# Nanobody designs against arsenate reductase

The target is an arsenate reductase from a Porticoccaceae bacterium, possibly a single domain of it. The binder is a nanobody of 126 residues.

Target sequence: MTTIIYGINNCDSVQKAKRWLVENQIDFSFHDFRKDGLEHKLVLRWVGKIQWDLLLNRRGTTWRGIDQKIKNDIDGATIVNFLCDHPTVIKRPVLEHGDLLLVGFNEIDYMQLFK

Starting binder: QVQLVESGGGSVQAGGSLRLSCAASGNIDSILAYGWFRQAPGKEREGVAALITLNGRTYYADSVKGRFTVSLDNAKNTVYLQMNSLKPEDTALYYCAAARGISFSGILELSNYQYWGQGTQVTVSA

Modelled complex:
């Protein structure tokens, strides 16, 4: 079963997740969606596994800098394009493990998934 | 998008030492493991040593344990292989490799690594 962590490498929560996985000897790979890109088909896969509004970090500076008209138009039809256009609005990290998707680093959630 | 350039190879008599360097550049912040591999003439490429970037843990092939040391200088983005007590059977082309994933059981396997240098020759004479 494949485990992939997505995010931005210099993000504290991404580093905490990677350290937890290494310390618990969980095989994984890392995808930096700022440096390695964020394809539409990848985001489409995520929104098939989780309610898309749970991916949005509405408390960060990226969200606050986006035009209110654009924010008002976000829905199930536009969300994939929106996330690909504004990847830093995505909550980090995104952990994909088989059919499951975890958003953000929470040690209890990770322990329940892997332990 | 990741470039690895090895240096430090050369000729040495048995019992001698060499230090190999591997300069890493490009999109390297996401690298989770570095490895050293070698290929002797007529043989398959084999894993020699590996290092996990996040915690510094190292792994070695049985044939080199106690003689070789892998290390990483994060400030220079350079991986080293210190080779002591060299033997003629250590003669090979040595490759640096890098990975964005970790397979703990396969940390010395070629399939764990996506990026490769061109190699540096080490020749150990009797």
């Amino acid at each position: 079963m494949t485990t992939i962590i997505y995010g931005i490498n210099n993000c504290d929560s991404v580093q905490k997740a990677k350290r937890w996985l290494v310390e618990n000897q969980i095989d994984f790979s890392f995808h930096d969606f700022r440096k390695d890109g964020l394809e539409h088909k990848l985001v489409l896969r995520w929104v098939g596994k989780i309610q898309w509004d749970l991916l949005l970090n509405r408390r960060g500076t990226t969200w606050r800098g986006i035009d209110q008209k654009i924010k008002n138009d976000i829905d199930g039809a536009t969300i994939v394009n929106f996330l690909c256009d504004h990847p830093t609005v995505i909550k980090r990290p995104v952990l994909e493990h088989g059919d499951l998707l975890l958003v953000g680093f929470n040690e209890i959630d990770y322990m329940q998934l892997f332990k | 998008q990741v470039q690895l350039v090895e240096s430090g190879g050369g000729s040495v008599q048995a019992g001698g030492s060499l230090r190999l360097s591997c300069a890493a550049s490009g999109n390297i912040d996401s690298i989770l493991a570095y490895g050293w591999f070698r290929q002797a003439p007529g043989k398959e490429r084999e894993g020699v040593a590996a290092l996990i970037t996040l915690n510094g843990r190292t792994y070695y092939a049985d044939s080199v344990k106690g003689r070789f040391t892998v290390s990483l200088d994060n400030a220079k983005n350079t991986v080293y292989l210190q080779m002591n007590s060299l033997k003629p059977e250590d003669t090979a082309l040595y490759y640096c490799a890098a990975a964005r994933g970790i397979s703990f059981s396969g940390i010395l396997e070629l399939s764990n690594y996506q990026y490769w240098g061109q190699g540096t020759q080490v020749t150990v004479s009797a």

The site covers the target's F28, S29, F30 and D32 in and beside a strand, loop residues N9 and Q25 to D27, and helical residues Q15, K18, R19, V22, K35 and D36. Numbering is sequential along each chain, with no antibody scheme.

All structures and binding effects here are computed, and none has been measured. Each design is compared with its parent, the best design up to that point.

## T30 and Y32

After S to T at position 30 and L to Y at position 32, predicted affinity is much lower. In the parent, these CDR1 residues rest against the target's F30 and F28, respectively. Both replacements are bulkier and may crowd the aromatic rings, but the model finds no reliable placement to check this against.

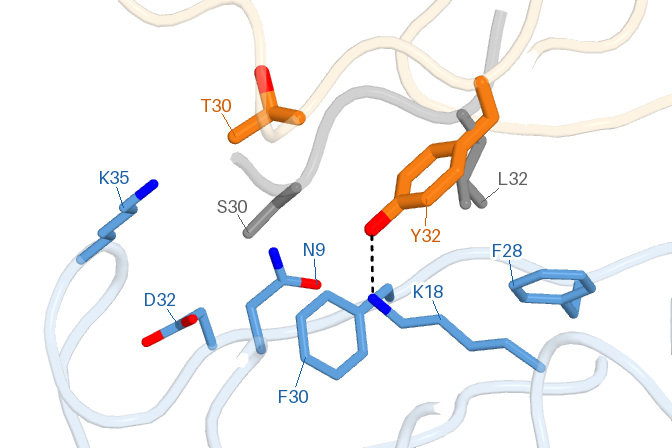
Binder changes S to T at 30 and L to Y at 32 near target F28 and F30, with old side chains gray, new ones orange and target residues blue. These views use one predicted model apiece and draw its polar contacts as dashes; the description keeps to bonds found in a majority of the models.

## D30 and K100

With S to D at position 30 and R to K at position 100, the binder is predicted to hold the target more firmly. Binder D30 keeps the contact with target F30 and adds one with N9, though it lies near the like charges of target D32 and D36. In CDR3, K100 preserves arginine's positive charge and its backbone hydrogen bond to target F30. The added contact may help, but neither change is tested alone. This design becomes the parent.

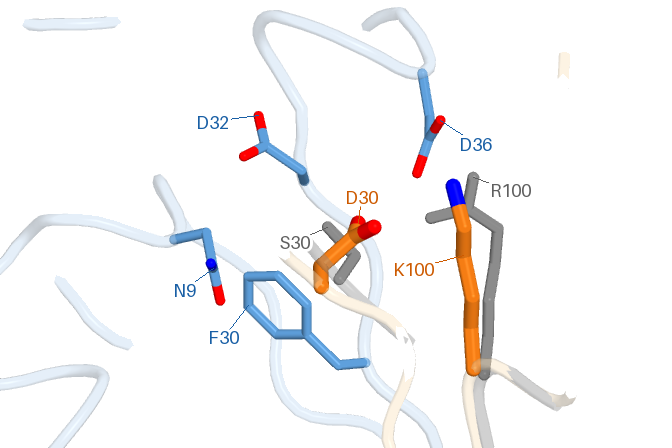
Binder changes S to D at 30 and R to K at 100, with target N9, F30, D32 and D36.

## W32 and K54

Modelling suggests that L to W at position 32 with L to K at position 54 greatly loosens binding. The parent's L32 touches target F28, while its L54, in CDR2, lies against K18 and hydrogen-bonds through its backbone to R19. No dependable complex emerges. Tryptophan may be too large, and lysine may be repelled by those two basic residues.

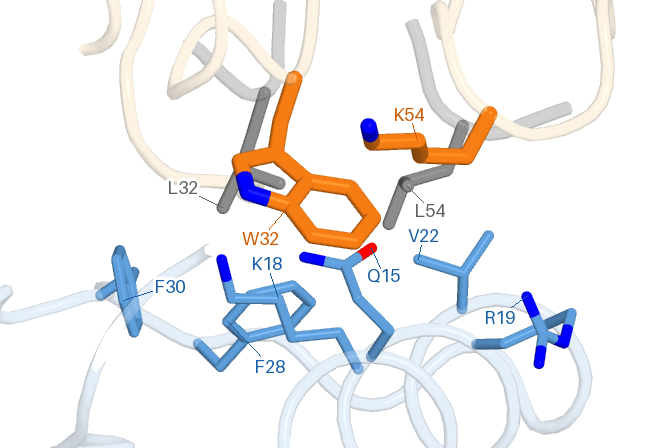
Binder changes L to W at 32 and L to K at 54, with target K18, R19 and F28.

## Q32 and K104

If tested, L to Q at position 32 with F to K at position 104 is expected to fall far behind the parent. Binder F104, in CDR3, normally lies across target V22, Q25, I26 and D27. Its ring and L32 both give way to polar side chains, and the binder's position becomes uncertain, plausibly through lost hydrophobic contact.

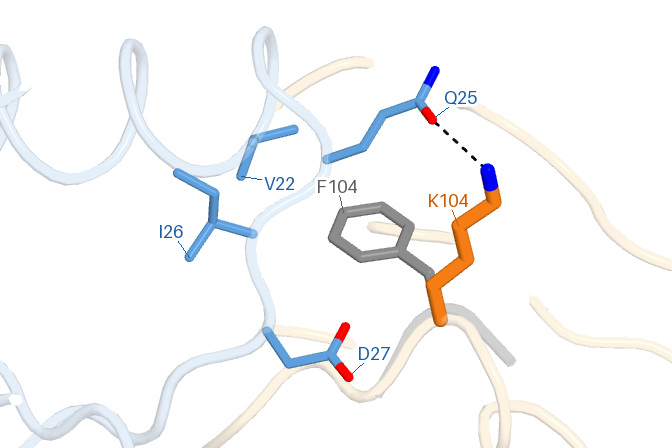
Binder change F to K at 104, with target V22, Q25, I26 and D27.

## R103 and I104

The prediction makes S to R at position 103 with F to I at position 104 a heavy loser for binding. In the parent, both residues hydrogen-bond to target D27, F104 through its backbone. Arginine could in principle pair with that acid, yet no convincing complex forms. Its length or the missing ring could be responsible.

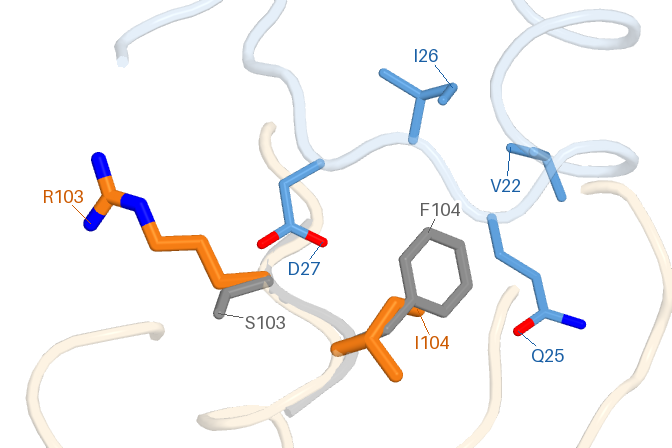
Binder changes S to R at 103 and F to I at 104, with target V22 and Q25 to D27.

## A110 and K112

Changing L to A at position 110 and N to K at position 112 is a predicted gain for binding. Neither CDR3 position touches the target consistently, before or after, so contacts do not explain the result. An effect on loop shape or overall charge is possible. This design becomes the parent.

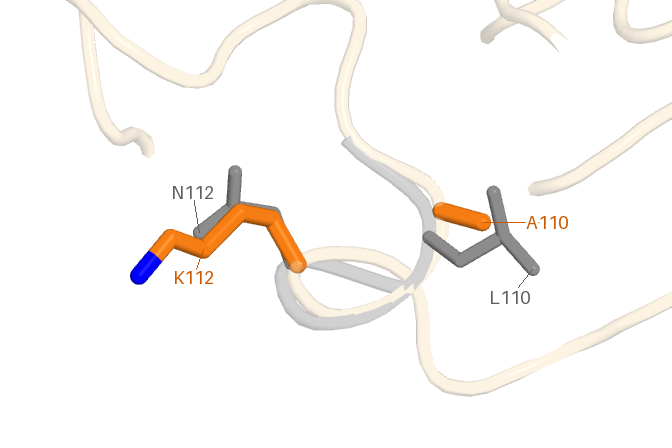
Binder changes L to A at 110 and N to K at 112, with no target residue close enough to draw.

## F52 and D100

After I to F at position 52 and K to D at position 100, computed affinity drops sharply. The parent's I52, in CDR2, only grazes target V22, and its K100 bonds to the backbone of target F30. The new design has no trustworthy placement. The ring may not fit, or the reversed charge may be unwelcome near target D32 and D36.

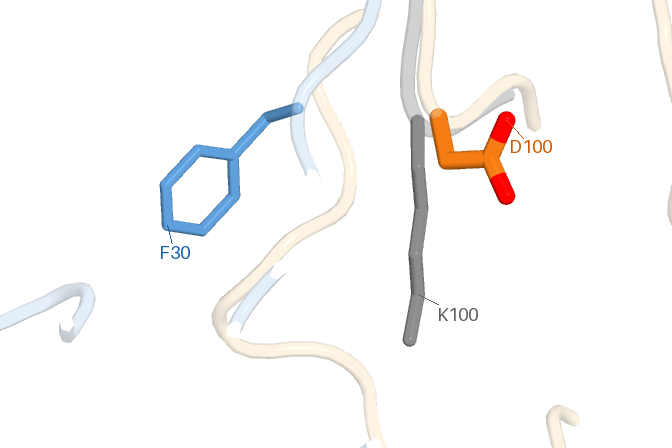
Binder change K to D at 100, with target F30.

## F55 and G57

With N to F at position 55 and R to G at position 57, the modelled binder holds the target less firmly. These CDR2 positions originally just brush target V22 and Q25. F55 now meets target R19, V22 and E23, but G57 makes no lasting contact, and binder L54 loses its hydrogen bond to R19. The added surface apparently does not cover the losses.

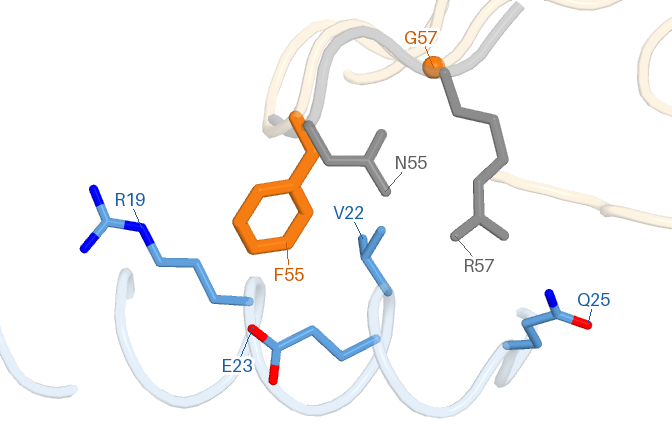
Binder changes N to F at 55 and R to G at 57, with target R19, V22, E23 and Q25.

## Y30 and H32

The modelled complex suggests that D to Y at position 30 with L to H at position 32 loosens binding greatly. Binder Y30 keeps target F30 and trades N9 for K35. H32 keeps target F28, reaches F30 and hydrogen-bonds to K18. However, binder D29 loses its salt bridge to target K35, and K100 loses its backbone bond to target F30 while gaining a salt bridge to D36. The rings seem to displace interactions worth more than those they add.

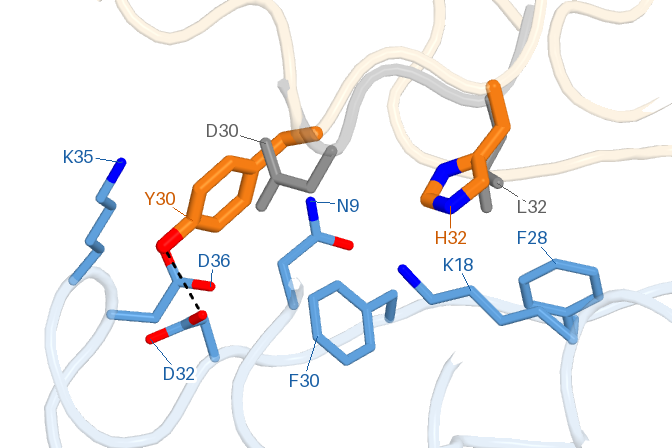
Binder changes D to Y at 30 and L to H at 32, with target N9, K18, F28, F30 and K35.

## A32 and R101

A test of L to A at position 32 with G to R at position 101 is predicted to put it far behind the parent. The model cannot settle on a complex. Alanine probably leaves a gap where leucine meets target F28, and arginine may lack room where CDR3's G101 skims target F28 and S29.

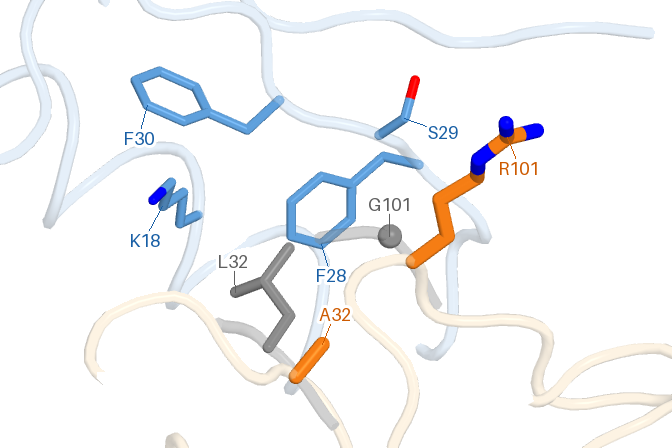
Binder changes L to A at 32 and G to R at 101, with target K18 and F28 to F30.

## V102 and Y104

The pairing of I to V at position 102 and F to Y at position 104 is a predicted loser for binding. The shorter V102 keeps the backbone bond to target F28 but loses isoleucine's side-chain contact with it. Y104 retains target Q25, I26 and the D27 bond, but hydrogen-bonds to V22's backbone instead of lying against that residue. Binder N55 gains contact with V22, while L54 loses its R19 bond. Poorer nonpolar fit is a likely cause.

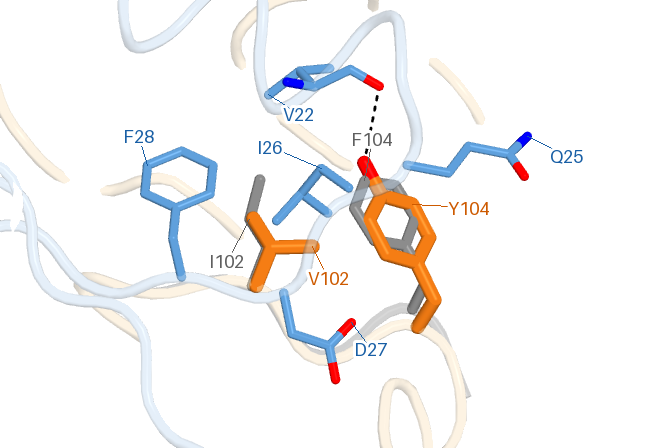
Binder changes I to V at 102 and F to Y at 104, with target V22 and Q25 to F28.

## V102 and I104

Changing I to V at position 102 and F to I at position 104 is a large computed loss for binding. V102 keeps its backbone bond and touches target V22 and F28. I104, however, reaches only target Q25, giving up V22, I26 and D27. The preceding design differs only in having tyrosine here and suffers less, which argues for an aromatic ring at 104.

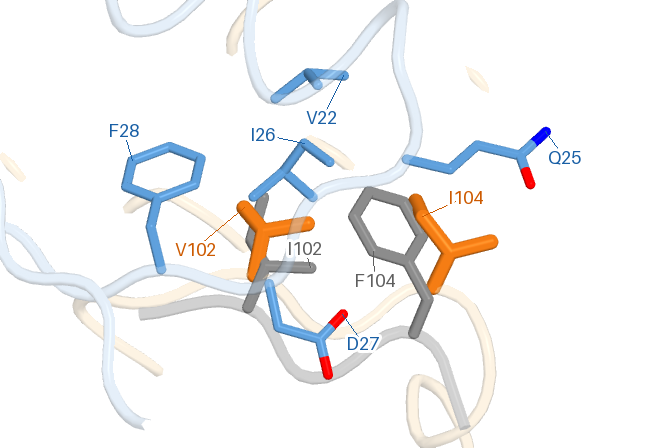
Binder changes I to V at 102 and F to I at 104, with target V22 and Q25 to F28.

## Q102 and L103

After I to Q at position 102 and S to L at position 103, expected affinity is far lower. Q102 keeps both interactions with target F28 and adds a hydrogen bond to S29. L103, lacking serine's hydroxyl, bonds to target D27 through its backbone instead. Binder D30 also loses touch with target N9 and F30, suggesting that the disturbance spreads to CDR1.

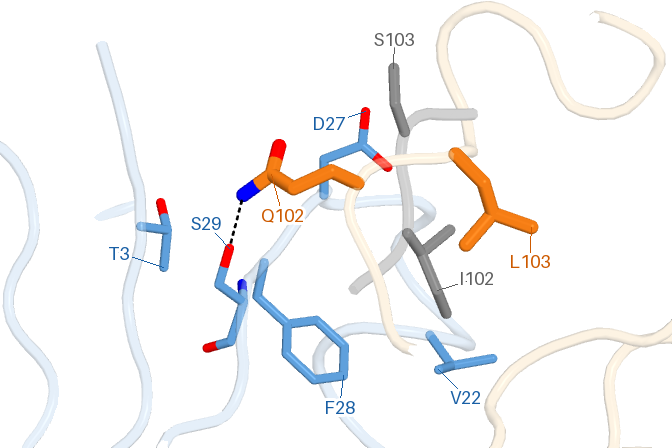
Binder changes I to Q at 102 and S to L at 103, with target D27, F28 and S29.

## L29 and A101

With D to L at position 29 and G to A at position 101, the predicted hold on the target is weaker. In CDR1, L29 keeps the backbone bond to target N9 but cannot form aspartate's salt bridge to K35. A101 sits closer against target S29 than glycine does, and binder I52 settles against V22. Meanwhile, binder D30 loses target N9 and S103 loses its D27 bond. These polar losses probably outweigh the gains.

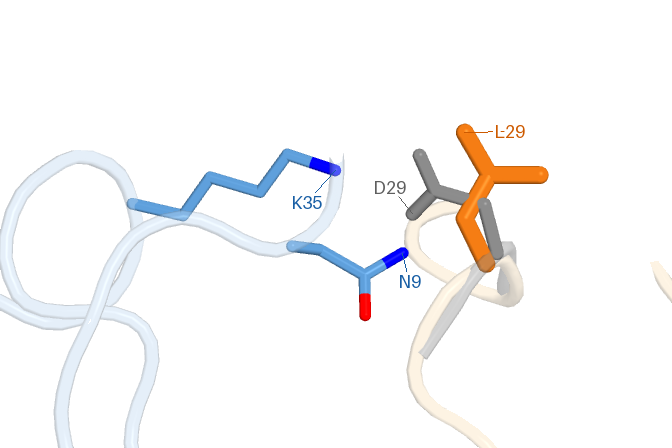
Binder change D to L at 29, with target N9 and K35.

## N29 and P104

Modelling indicates that D to N at position 29 with F to P at position 104 severely loosens binding, leaving no clear bound arrangement. Asparagine lacks the charge that pairs with target K35. Proline lacks both the aromatic ring and the backbone NH that can bond to target D27, so both ends of the interface may suffer.

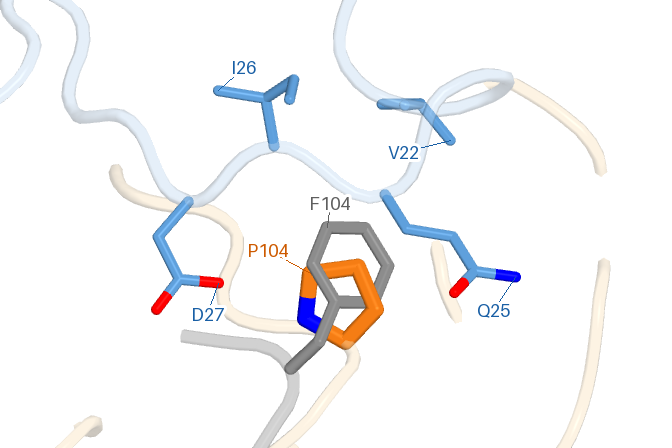
Binder change F to P at 104, with target V22, Q25, I26 and D27.

## Q54 and Y101

If tested, L to Q at position 54 with G to Y at position 101 is expected to trail the parent by far. Q54 keeps target K18 and V22, touches R19 and hydrogen-bonds to Q15, but loses the backbone bond to R19. Y101 presses against target S29, and binder I52 gains V22. Binder D30 loses target N9, and K100 its backbone bond to target F30, perhaps because tyrosine pushes CDR3 off the strand.

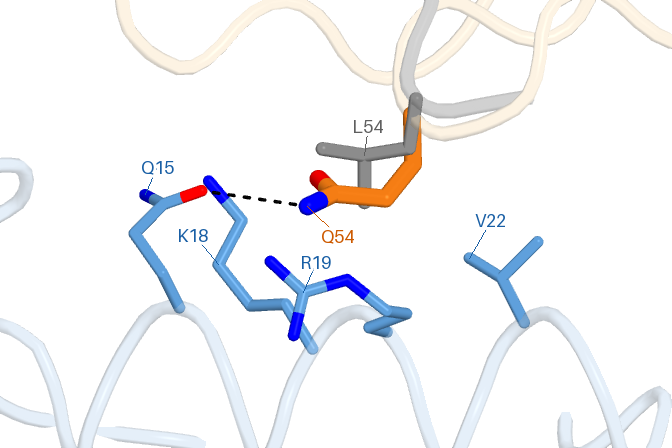
Binder change L to Q at 54, with target Q15, K18, R19 and V22.

## D54 and K102

The prediction marks L to D at position 54 with I to K at position 102 as a major loser for binding. Although aspartate might complement target K18 and R19, no credible complex results. Charges replace the nonpolar side chains that meet target K18, V22 and F28, where burying them is probably costly.

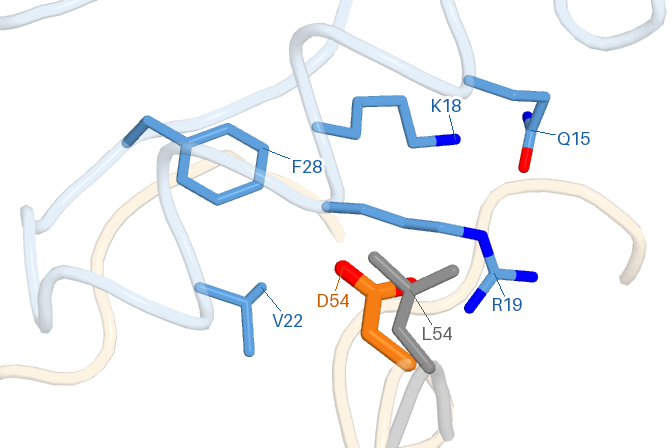
Binder change L to D at 54, laid onto the earlier design's pose, with target Q15, K18, R19, V22 and F28.

## The final design

The best design carries S to D at position 30, R to K at position 100, L to A at position 110 and N to K at position 112. It is predicted to bind far better than the starting binder, with a confidently modelled interface.

Final binder: QVQLVESGGGSVQAGGSLRLSCAASGNIDDILAYGWFRQAPGKEREGVAALITLNGRTYYADSVKGRFTVSLDNAKNTVYLQMNSLKPEDTALYYCAAAKGISFSGILEASKYQYWGQGTQVTVSA

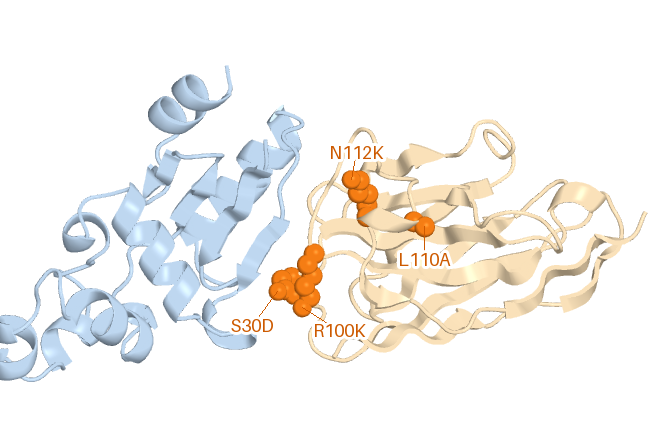
The final complex, with the target pale blue, the binder pale orange and side chains that differ from the start as orange spheres.

## What the target wants from a binder

The predictions favor a CDR3 that follows the target's strand, with backbone bonds from binder K100 to target F30 and from binder I102 to target F28. They favor glycine between them at 101, serine at 103 for target D27, and phenylalanine at 104 across target V22 and Q25 to D27.

Medium-sized nonpolar side chains suit binder positions 32 and 102, against target F28, and position 54, against target K18 and V22. The favored design also has aspartate at 29 to pair with target K35, aspartate at 30 beside target N9 and F30, and a positive charge at 100.

The predictions argue against bulk at binder positions 32 and 101, charges at 54 and 102, loss of the ring at 104, and new contacts that cost existing backbone bonds. Because every design changes two positions, most of these single-position preferences remain inferences.